Student: What does the starting design look like, and how does it sit on its target?

Tutor: It is a 78-residue minibinder against CheC, an inhibitor of MCP methylation from Bacillota. Read every structure here as a model and every binding effect as a prediction, since nothing is measured.

Student: These are the sequences.

Target, possibly one domain of the protein: MKFSNSEIDVLREIGNIGVGNAATALASLLQAKVSIKLPRVAFLELEEAIESIGGLEQPVVCVNLQVGGDISATLLFIFDQESACALVELLLDREKGTVTALDEMGRSVVMEIGNILTGSFTGAIATMTGLRLVPSVPVLAHDMLGALFTDSVASSGYLDERVLCIQTSFLGAFNQDQVDSHMILLPDIDSLDHLFEALGVAAAG

Starting binder: MRRLTEKNFKLFYKIALAYYKKYKANPDSEEALDRAKGTAILLMEVVDDPDVVLEVIEELFGEDIPEFVLEAYEEYKQ

Predicted structure:
């Protein structure tokens, strides 16, 4: 399965818009400038996506939600544990390396960041596609990376084996050099074709 | 939803085995065993045929069915 340069460019633009929106919102929240590295965008099979993030057993912190409306999909915002702790340090103005686990306040911080990311990325997708997207209330999960996918399959029963993976890095002005995040769009079967049709590209086939 | 793809089936089973590995490394962890069995039960729910799940595990991995999977099988059927 191959994608044209045009398909890859459109997917990259979704990532750029979503990350830009998120960076603006995070900079306002943190009262600091947030820079964005150019996002890496890939359309991967499930196993490849898992390995690109850190592997099936990798413990992660994830803000997840269901997307309905014109498409059906699961949307995951994934941070490794170190990155989640670094975000907590930044938002709560704590010294680098002093947050080593998420307590109740830390989980609230990550959920607030997840709410911001939800609006930023669903807005970017809606803007680029013209599709009506209806996100659920996001929930926080802390589990093995692979378990997030088993939960998604159990919820929908029909997953496409291909996912949209957008890797971004946020650079804060203060205590953090880099915070990595992954946005994973797990479309239900057939929703992927609808997404590409809305983007003005033909599905491979 | 009668059948998963082989890749998705393997994902469920690998997750169940990962929890079971955590349990074997720390047998005082009842949580790890419960999660291993819970993941196997979830796989049986998604396949909606627990006998098929046991058959596919034997075919794909060529080993005796782990005890925790057999326990999950009995729990699912009840």
């Amino acid at each position: 399965m191959k994608f044209s340069n045009s398909e890859i460019d459109v997917l990259r633009e979704i990532g750029n818009i979503g990350v830009g929106n998120a960076a603006t919102a995070l900079a306002s929240l943190l009262q600091a400038k947030v820079s964005i590295k150019l996002p890496r965008v890939a359309f991967l099979e499930l196993e490849e996506a898992i390995e690109s993030i850190g592997g099936l057993e990798q413990p992660v912190v994830c803000v997840n939600l269901q997307v309905g409306g014109d498409i059906s999909a699961t949307l995951l915002f994934i941070f490794d544990q170190e990155s989640a702790c670094a975000l907590v340090e930044l938002l709560l103005d704590r010294e680098k390396g002093t947050v080593t686990a998420l307590d109740e306040m830390g989980r609230s911080v990550v959920m607030e960041i997840g709410n911001i990311l939800t609006g930023s990325f669903t807005g970017a997708i809606a803007t680029m596609t013209g599709l009506r997207l209806v996100p659920s209330v996001p929930v926080l999960a802390h589990d093995m990376l692979g378990a997030l996918f088993t939960d998604s399959v159990a919820s929908s029963g029909y997953l496409d084996e291909r996912v949209l993976c957008i890797q971004t890095s946020f650079l804060g002005a203060f205590n953090q050099d880099q915070v990595d995040s992954h946005m994973i769009l797990l479309p239900d079967i057939d929703s992927l074709d609808h997404l590409f049709e809305a983007l003005g590209v033909a599905a491979a086939g | 939803m009668r059948r998963l793809t082989e890749k998705n089936f393997k994902l469920f089973y690998k997750i169940a085995l990962a929890y079971y590995k955590k349990y074997k490394a720390n047998p005082d962890s009842e949580e790890a065993l419960d999660r291993a069995k819970g993941t196997a039960i979830l796989l049986m729910e998604v396949v909606d045929d627990p006998d098929v799940v046991l058959e596919v595990i034997e075919e794909l991995f060529g080993e005796d069915i782990p005890e925790f999977v057999l326990e999950a099988y009995e729990e699912y059927k009840q």

Tutor: The binder's first helix lays L11, F12, I15, A18 and Y19 across a patch that includes target I50, M144, G146, A147 and T150. Binder K7, K14 and K21 form salt bridges with target E45, E47 and E57. From the second helix, R35 pairs with target D143 and L42 rests on target A154.

Student: Can you help me understand how Y19S affects recognition of the target?

Tutor: Predicted recognition suffers, so the starting design remains the current lead. Y19 hydrogen-bonds to target D143 and lies against M144. With serine, the binder has no reliable placement. Serine keeps a hydroxyl but is probably too short to replace the ring.

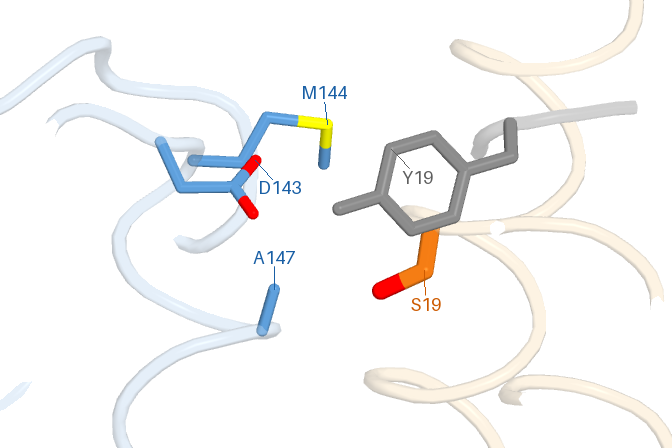
Y19S near target D143, M144 and A147, with the old side chain gray, the new one orange and target residues blue. Only one of the repeated predictions is pictured each time, with dashes for its possible hydrogen bonds; only those that persist from model to model count as bonds in the text.

Student: How would M1T/L4I change engagement with the target?

Tutor: Predicted engagement is about the same, and neither mutation is kept. Both lie in the binder's opening loop, without a steady target contact before or after.

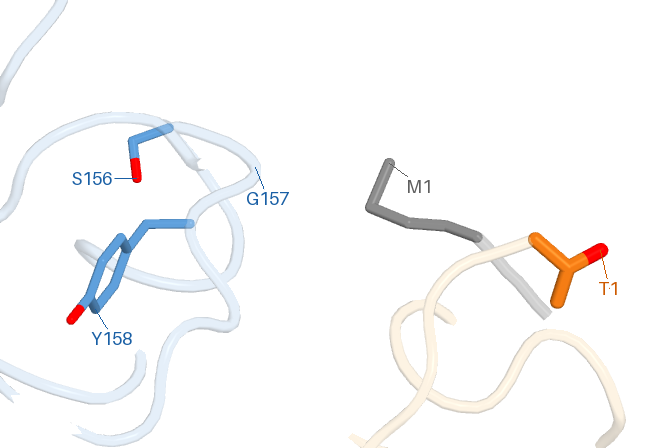
M1T with target S156, G157 and Y158.

Student: True or false: I15T/D64G strengthens binding.

Tutor: True, predicted binding improves greatly, and this becomes the current lead. T15 keeps isoleucine's contacts with target G146, A147 and T150 but leaves L56. A smaller branched side chain may sit more comfortably against that helix. Loop position 64 stays off the target, though glycine could affect the fold, so I cannot separate their contributions.

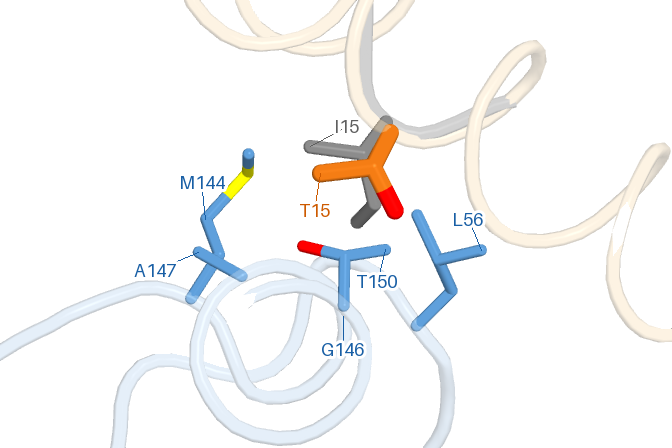
I15T with target L56, M144, G146, A147 and T150.

Student: After T15M/A18Y/R35N, does binding go down?

Tutor: Yes, it is predicted to fall sharply, and all are discarded. No convincing binding arrangement emerges. Methionine and tyrosine may crowd the first helix where T15 meets target G146 and A147, and A18 meets target E57 and M144. Asparagine also lacks the charge that pairs R35 with target D143. Any of these could be responsible.

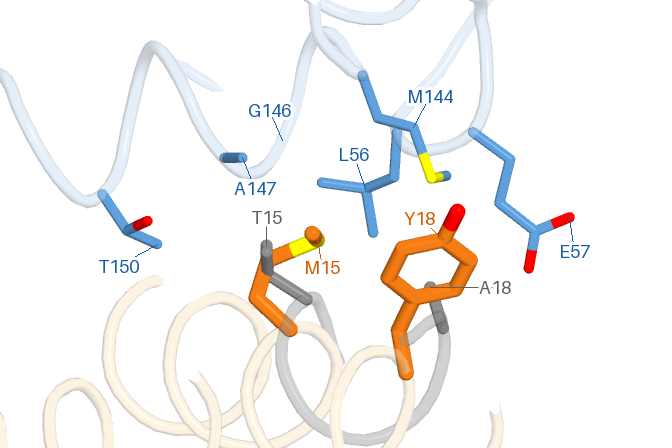
T15M and A18Y with target L56, E57, M144, G146, A147 and T150.

Student: What does N8E do to recognition?

Tutor: Predicted recognition looks essentially the same, so N8 stays. This first-helix asparagine hydrogen-bonds to the backbone of target L159, whereas glutamate only grazes target L46 and V153. That bond appears dispensable.

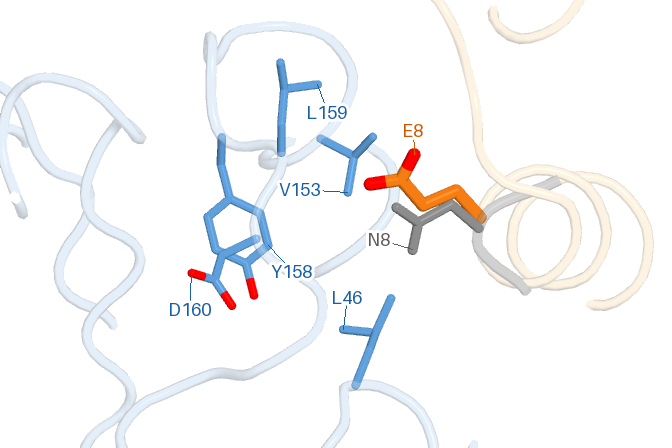
N8E with target L46, V153, Y158, L159 and D160.

Student: How would K7N/A18K alter engagement?

Tutor: It greatly weakens predicted engagement, and the current lead stands. N7 loses the salt bridge to target E45, merely brushing E45 and E47. K18 still lies against target E57 and M144 and adds a salt bridge to E57, while binder K14 gains contact with target L56. The lost bridge or the added bulk at 18 may outweigh those gains.

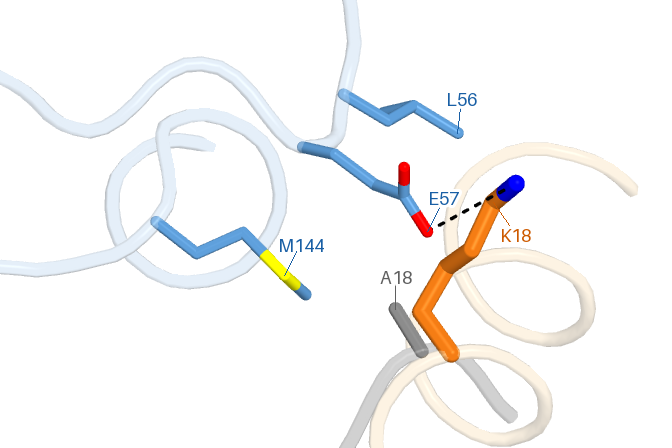
A18K with target L56, E57 and M144.

Student: True or false: L11V/R35K improves binding.

Tutor: False; predicted binding is essentially unchanged, and the pair is not adopted. L11 reaches target L46, I50, F149 and T150, while the shorter valine retains only I50. Binder T15 also loses target T150. K35 preserves the salt bridge to target D143, as its positive charge would suggest. The contacts don't explain why the lost packing costs so little.

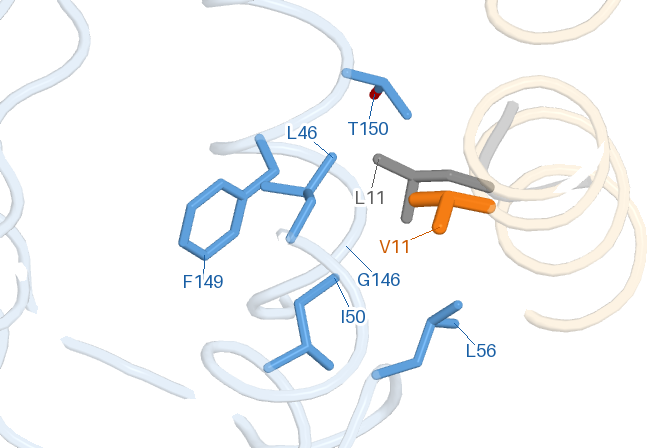
L11V with target L46, I50, L56, G146, F149 and T150.

Student: Does binding drop after T15A/K21E?

Tutor: Yes, the predicted drop is large, so both are set aside. The model cannot place this variant with confidence. Alanine offers less surface to target G146, A147 and T150, and E21 puts a negative charge where lysine paired with target E57. Either could hurt.

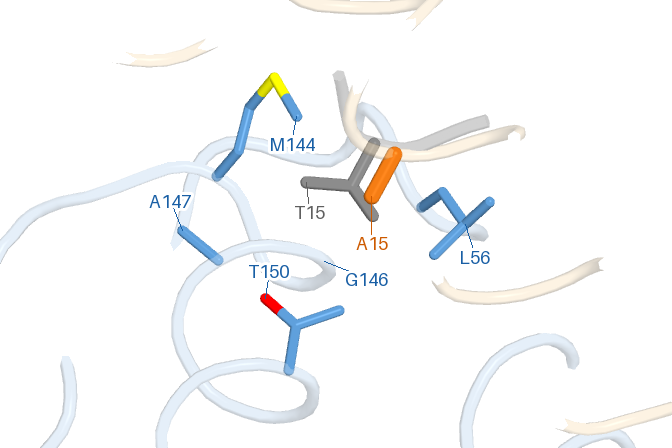
T15A with target L56, M144, G146, A147 and T150.

Student: I wonder how R2H/T15K affects recognition.

Tutor: Predicted recognition suffers badly, and neither is kept. In the current lead, loop residue R2 lies against target L159 and I189, but this variant's position on the target is uncertain. A long, charged lysine seems ill suited to the close fit at target G146 and A147, although R2H may contribute.

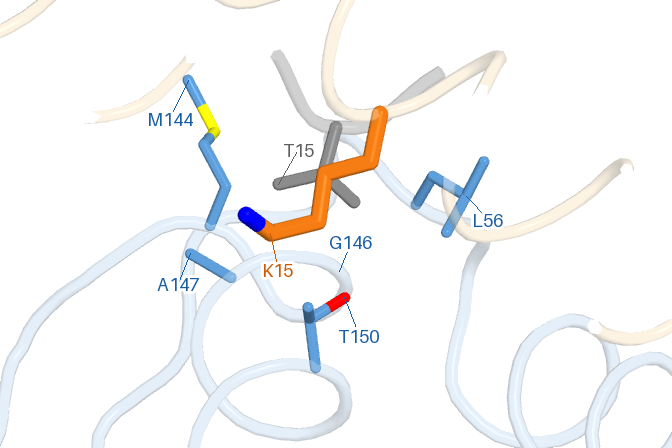
T15K with target L56, M144, G146, A147 and T150.

Student: How would Y19F change engagement?

Tutor: It strengthens predicted engagement and joins the current lead. Phenylalanine keeps the packing against target M144 and A147 while giving up the hydrogen bond to D143. Together with Y19S, this suggests the ring is what matters. The hydroxyl may cost more to remove from water than its bond repays.

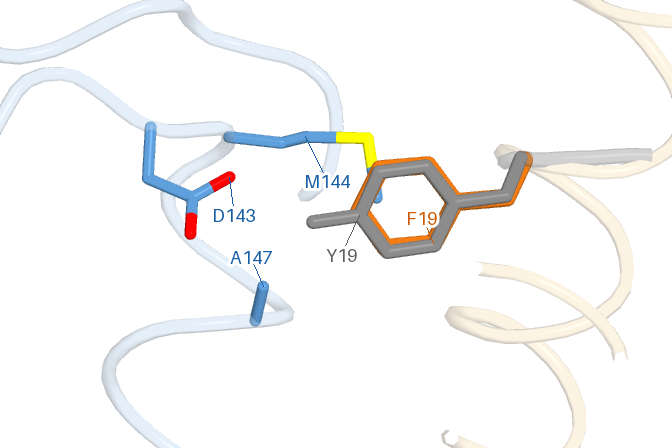
Y19F with target D143, M144 and A147.

Student: True or false: T5S/N8I/G38E strengthens binding.

Tutor: True, predicted binding improves, and all are carried forward. Loop residue 5 trades its hydrogen bond and packing with target E161 for a light touch on L159. I8 skims target L46, L159 and D160, as N8 does in the current lead, and also V153. E38, in the second helix, makes no steady contact, like the glycine before it, and binder R2 gains packing on target I189. Isoleucine may suit its largely hydrophobic neighbours and glutamate may steady the helix, but no mutation is isolated.

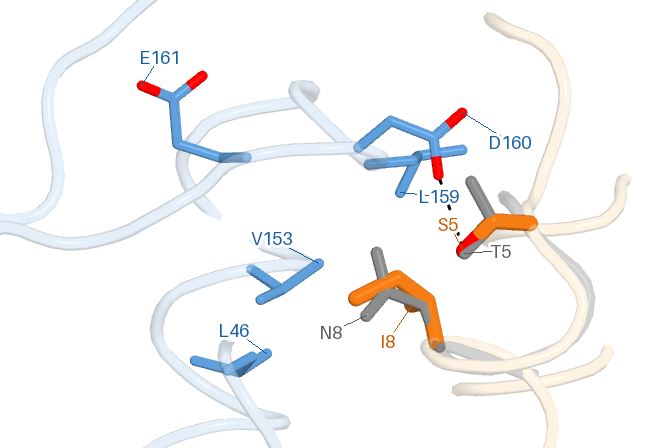
N8I and T5S with target L46, V153, L159, D160 and E161.

Student: After R3L/F19Y/K22F, does binding go down?

Tutor: Yes, steeply in the prediction, so the current lead stays. Y19 restores the hydrogen bond to target D143 and keeps its packing. L3 and F22 lose the faint contacts their predecessors make with target L159 and M144, respectively, and binder R2 leaves target I189. Tyrosine already compares poorly with phenylalanine, but removing positive charges near an acidic surface may add to the loss.

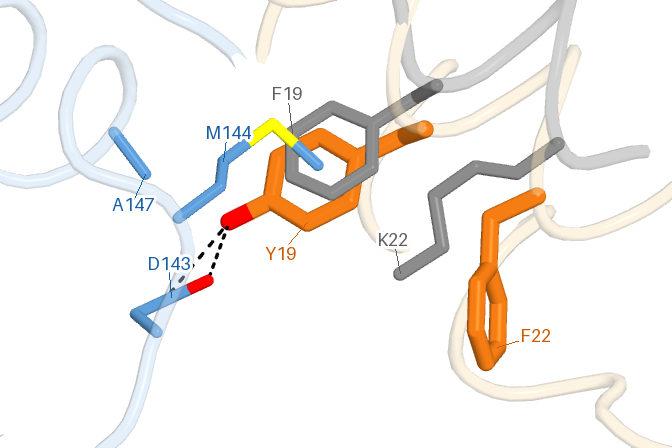
F19Y and K22F with target D143, M144 and A147.

Student: What is the effect of F61Q on recognition?

Tutor: Predicted recognition is about the same, and F61 stays. Neither side chain at this third-helix position holds a contact with the target. Binder T15 picks up target T150, without evident benefit.

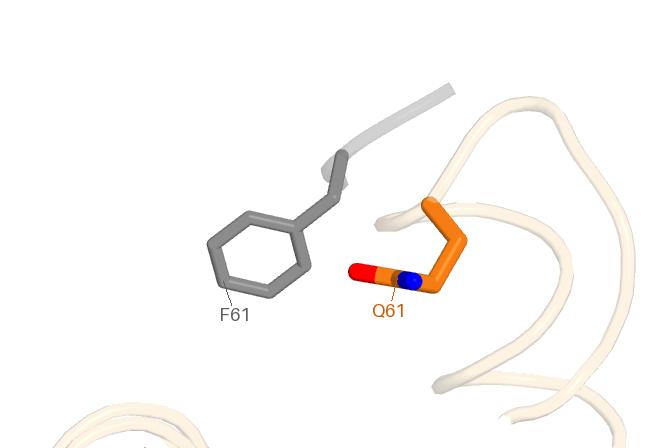
F61Q, with no target residue close enough to be drawn.

Student: How would F19M/V46E change engagement?

Tutor: It weakens predicted engagement considerably, and both are dropped. M19 keeps target M144 but loses A147. In the second helix, V46 rests on target A154, whereas E46 only brushes V153 and A154. Binder T15 shifts from target A147 to T150, and R2 loses target I189. Both losing the ring and bringing a charge to a hydrophobic spot are plausible causes.

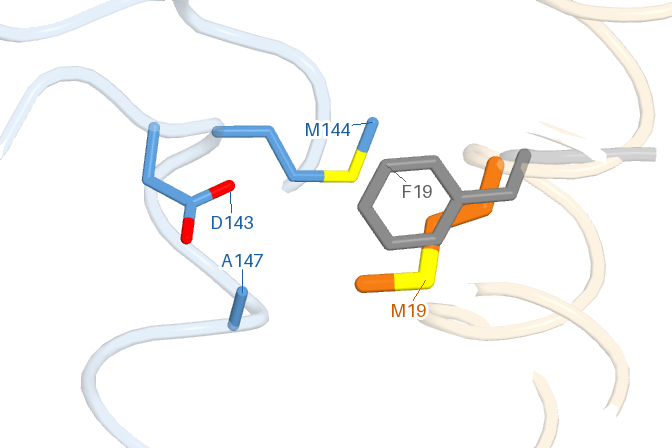
F19M with target D143, M144 and A147.

Student: True or false: L42Y strengthens binding.

Tutor: False; predicted binding gets weaker, so L42 stays. Tyrosine still contacts target A154, and binder T15 gains target T150, so the contacts alone don't explain it. Leucine's aliphatic shape may fit there better than a ring with a polar group.

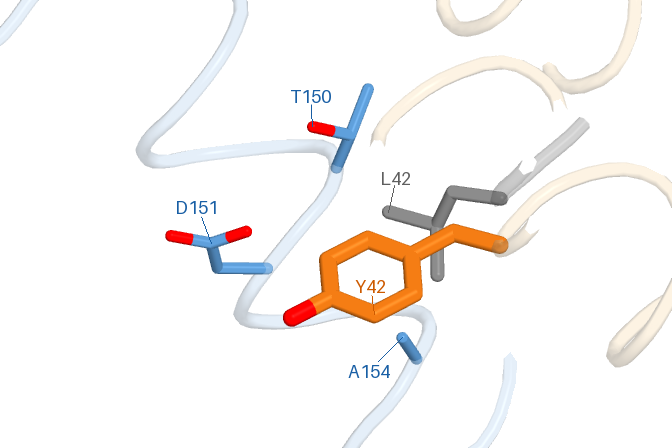
L42Y with target T150, D151 and A154.

Student: Does binding fall after S5K/L42H?

Tutor: Yes, it is predicted to fall, and the current lead holds. K5 lies against target E161 instead of grazing L159, and H42 still meets target A154. Binder T15 gains target T150, while R2 loses target I189. The result echoes L42Y, hinting that polar rings suit position 42 poorly, though S5K could share the blame.

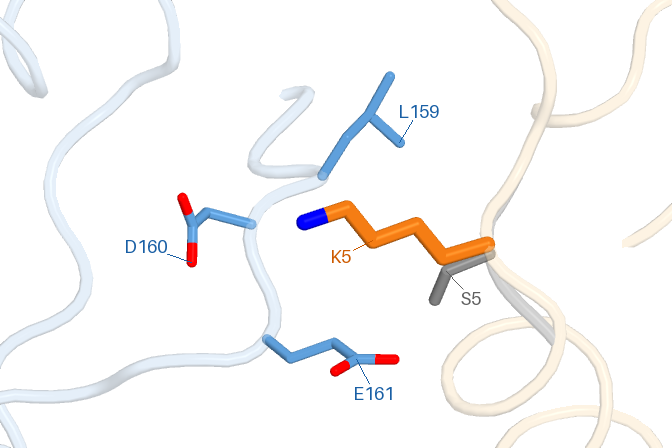
S5K with target L159, D160 and E161.

Student: Help me understand how F12G/R35K affects recognition.

Tutor: Predicted recognition suffers greatly, and neither is kept. F12 covers target T150 and V153, while glycine scarcely reaches T150. K35 keeps the bridge to target D143. Binder L11 gains target I50 and L42 gains target T150 and D151, but R2 loses target I189. Since R35K is tolerated alongside L11V, F12G is the likelier cause: it removes a large hydrophobic surface and may loosen the first helix.

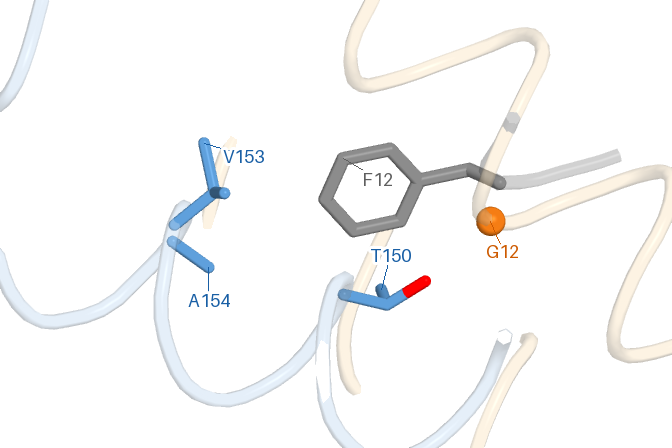
F12G with target T150, V153 and A154.

Student: Which design is best overall?

Tutor: The one carrying T5S/N8I/I15T/Y19F/G38E/D64G. It is predicted to bind far better than the start, with a confidently modelled interface.

Final binder: MRRLSEKIFKLFYKTALAFYKKYKANPDSEEALDRAKETAILLMEVVDDPDVVLEVIEELFGEGIPEFVLEAYEEYKQ

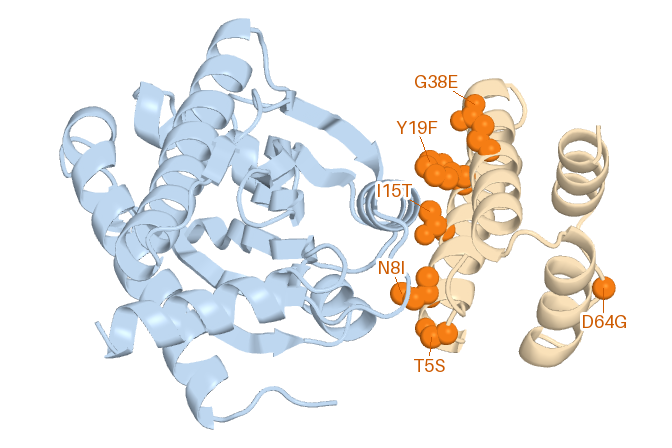
The whole final complex, with the target pale blue, the binder pale orange and side chains that differ from the start as orange spheres.

Student: So what does this target want from a binder?

Tutor: The predictions favor a helix fitted closely to the target's stretch from M144 to V153. That means a large hydrophobic residue like F12 over target T150 and V153, compact T15 against target G146 and A147, and F19 on target M144 and A147. Small A18 and hydrophobic L11 complete that face, with valine apparently tolerated at 11. From the second helix, aliphatic L42 and V46 cover target A154.

Around this core, the predictions favor positive charges at binder 7, 21 and 35, facing target E45, E57 and D143, with lysine seemingly able to replace arginine at 35. They disfavor serine or tyrosine at 19 and tyrosine at 42. On the less certain evidence of combined mutations, also avoid glycine at 12, alanine or long side chains at 15, bulk at 18, charge at 46 and loss of those flanking salt bridges.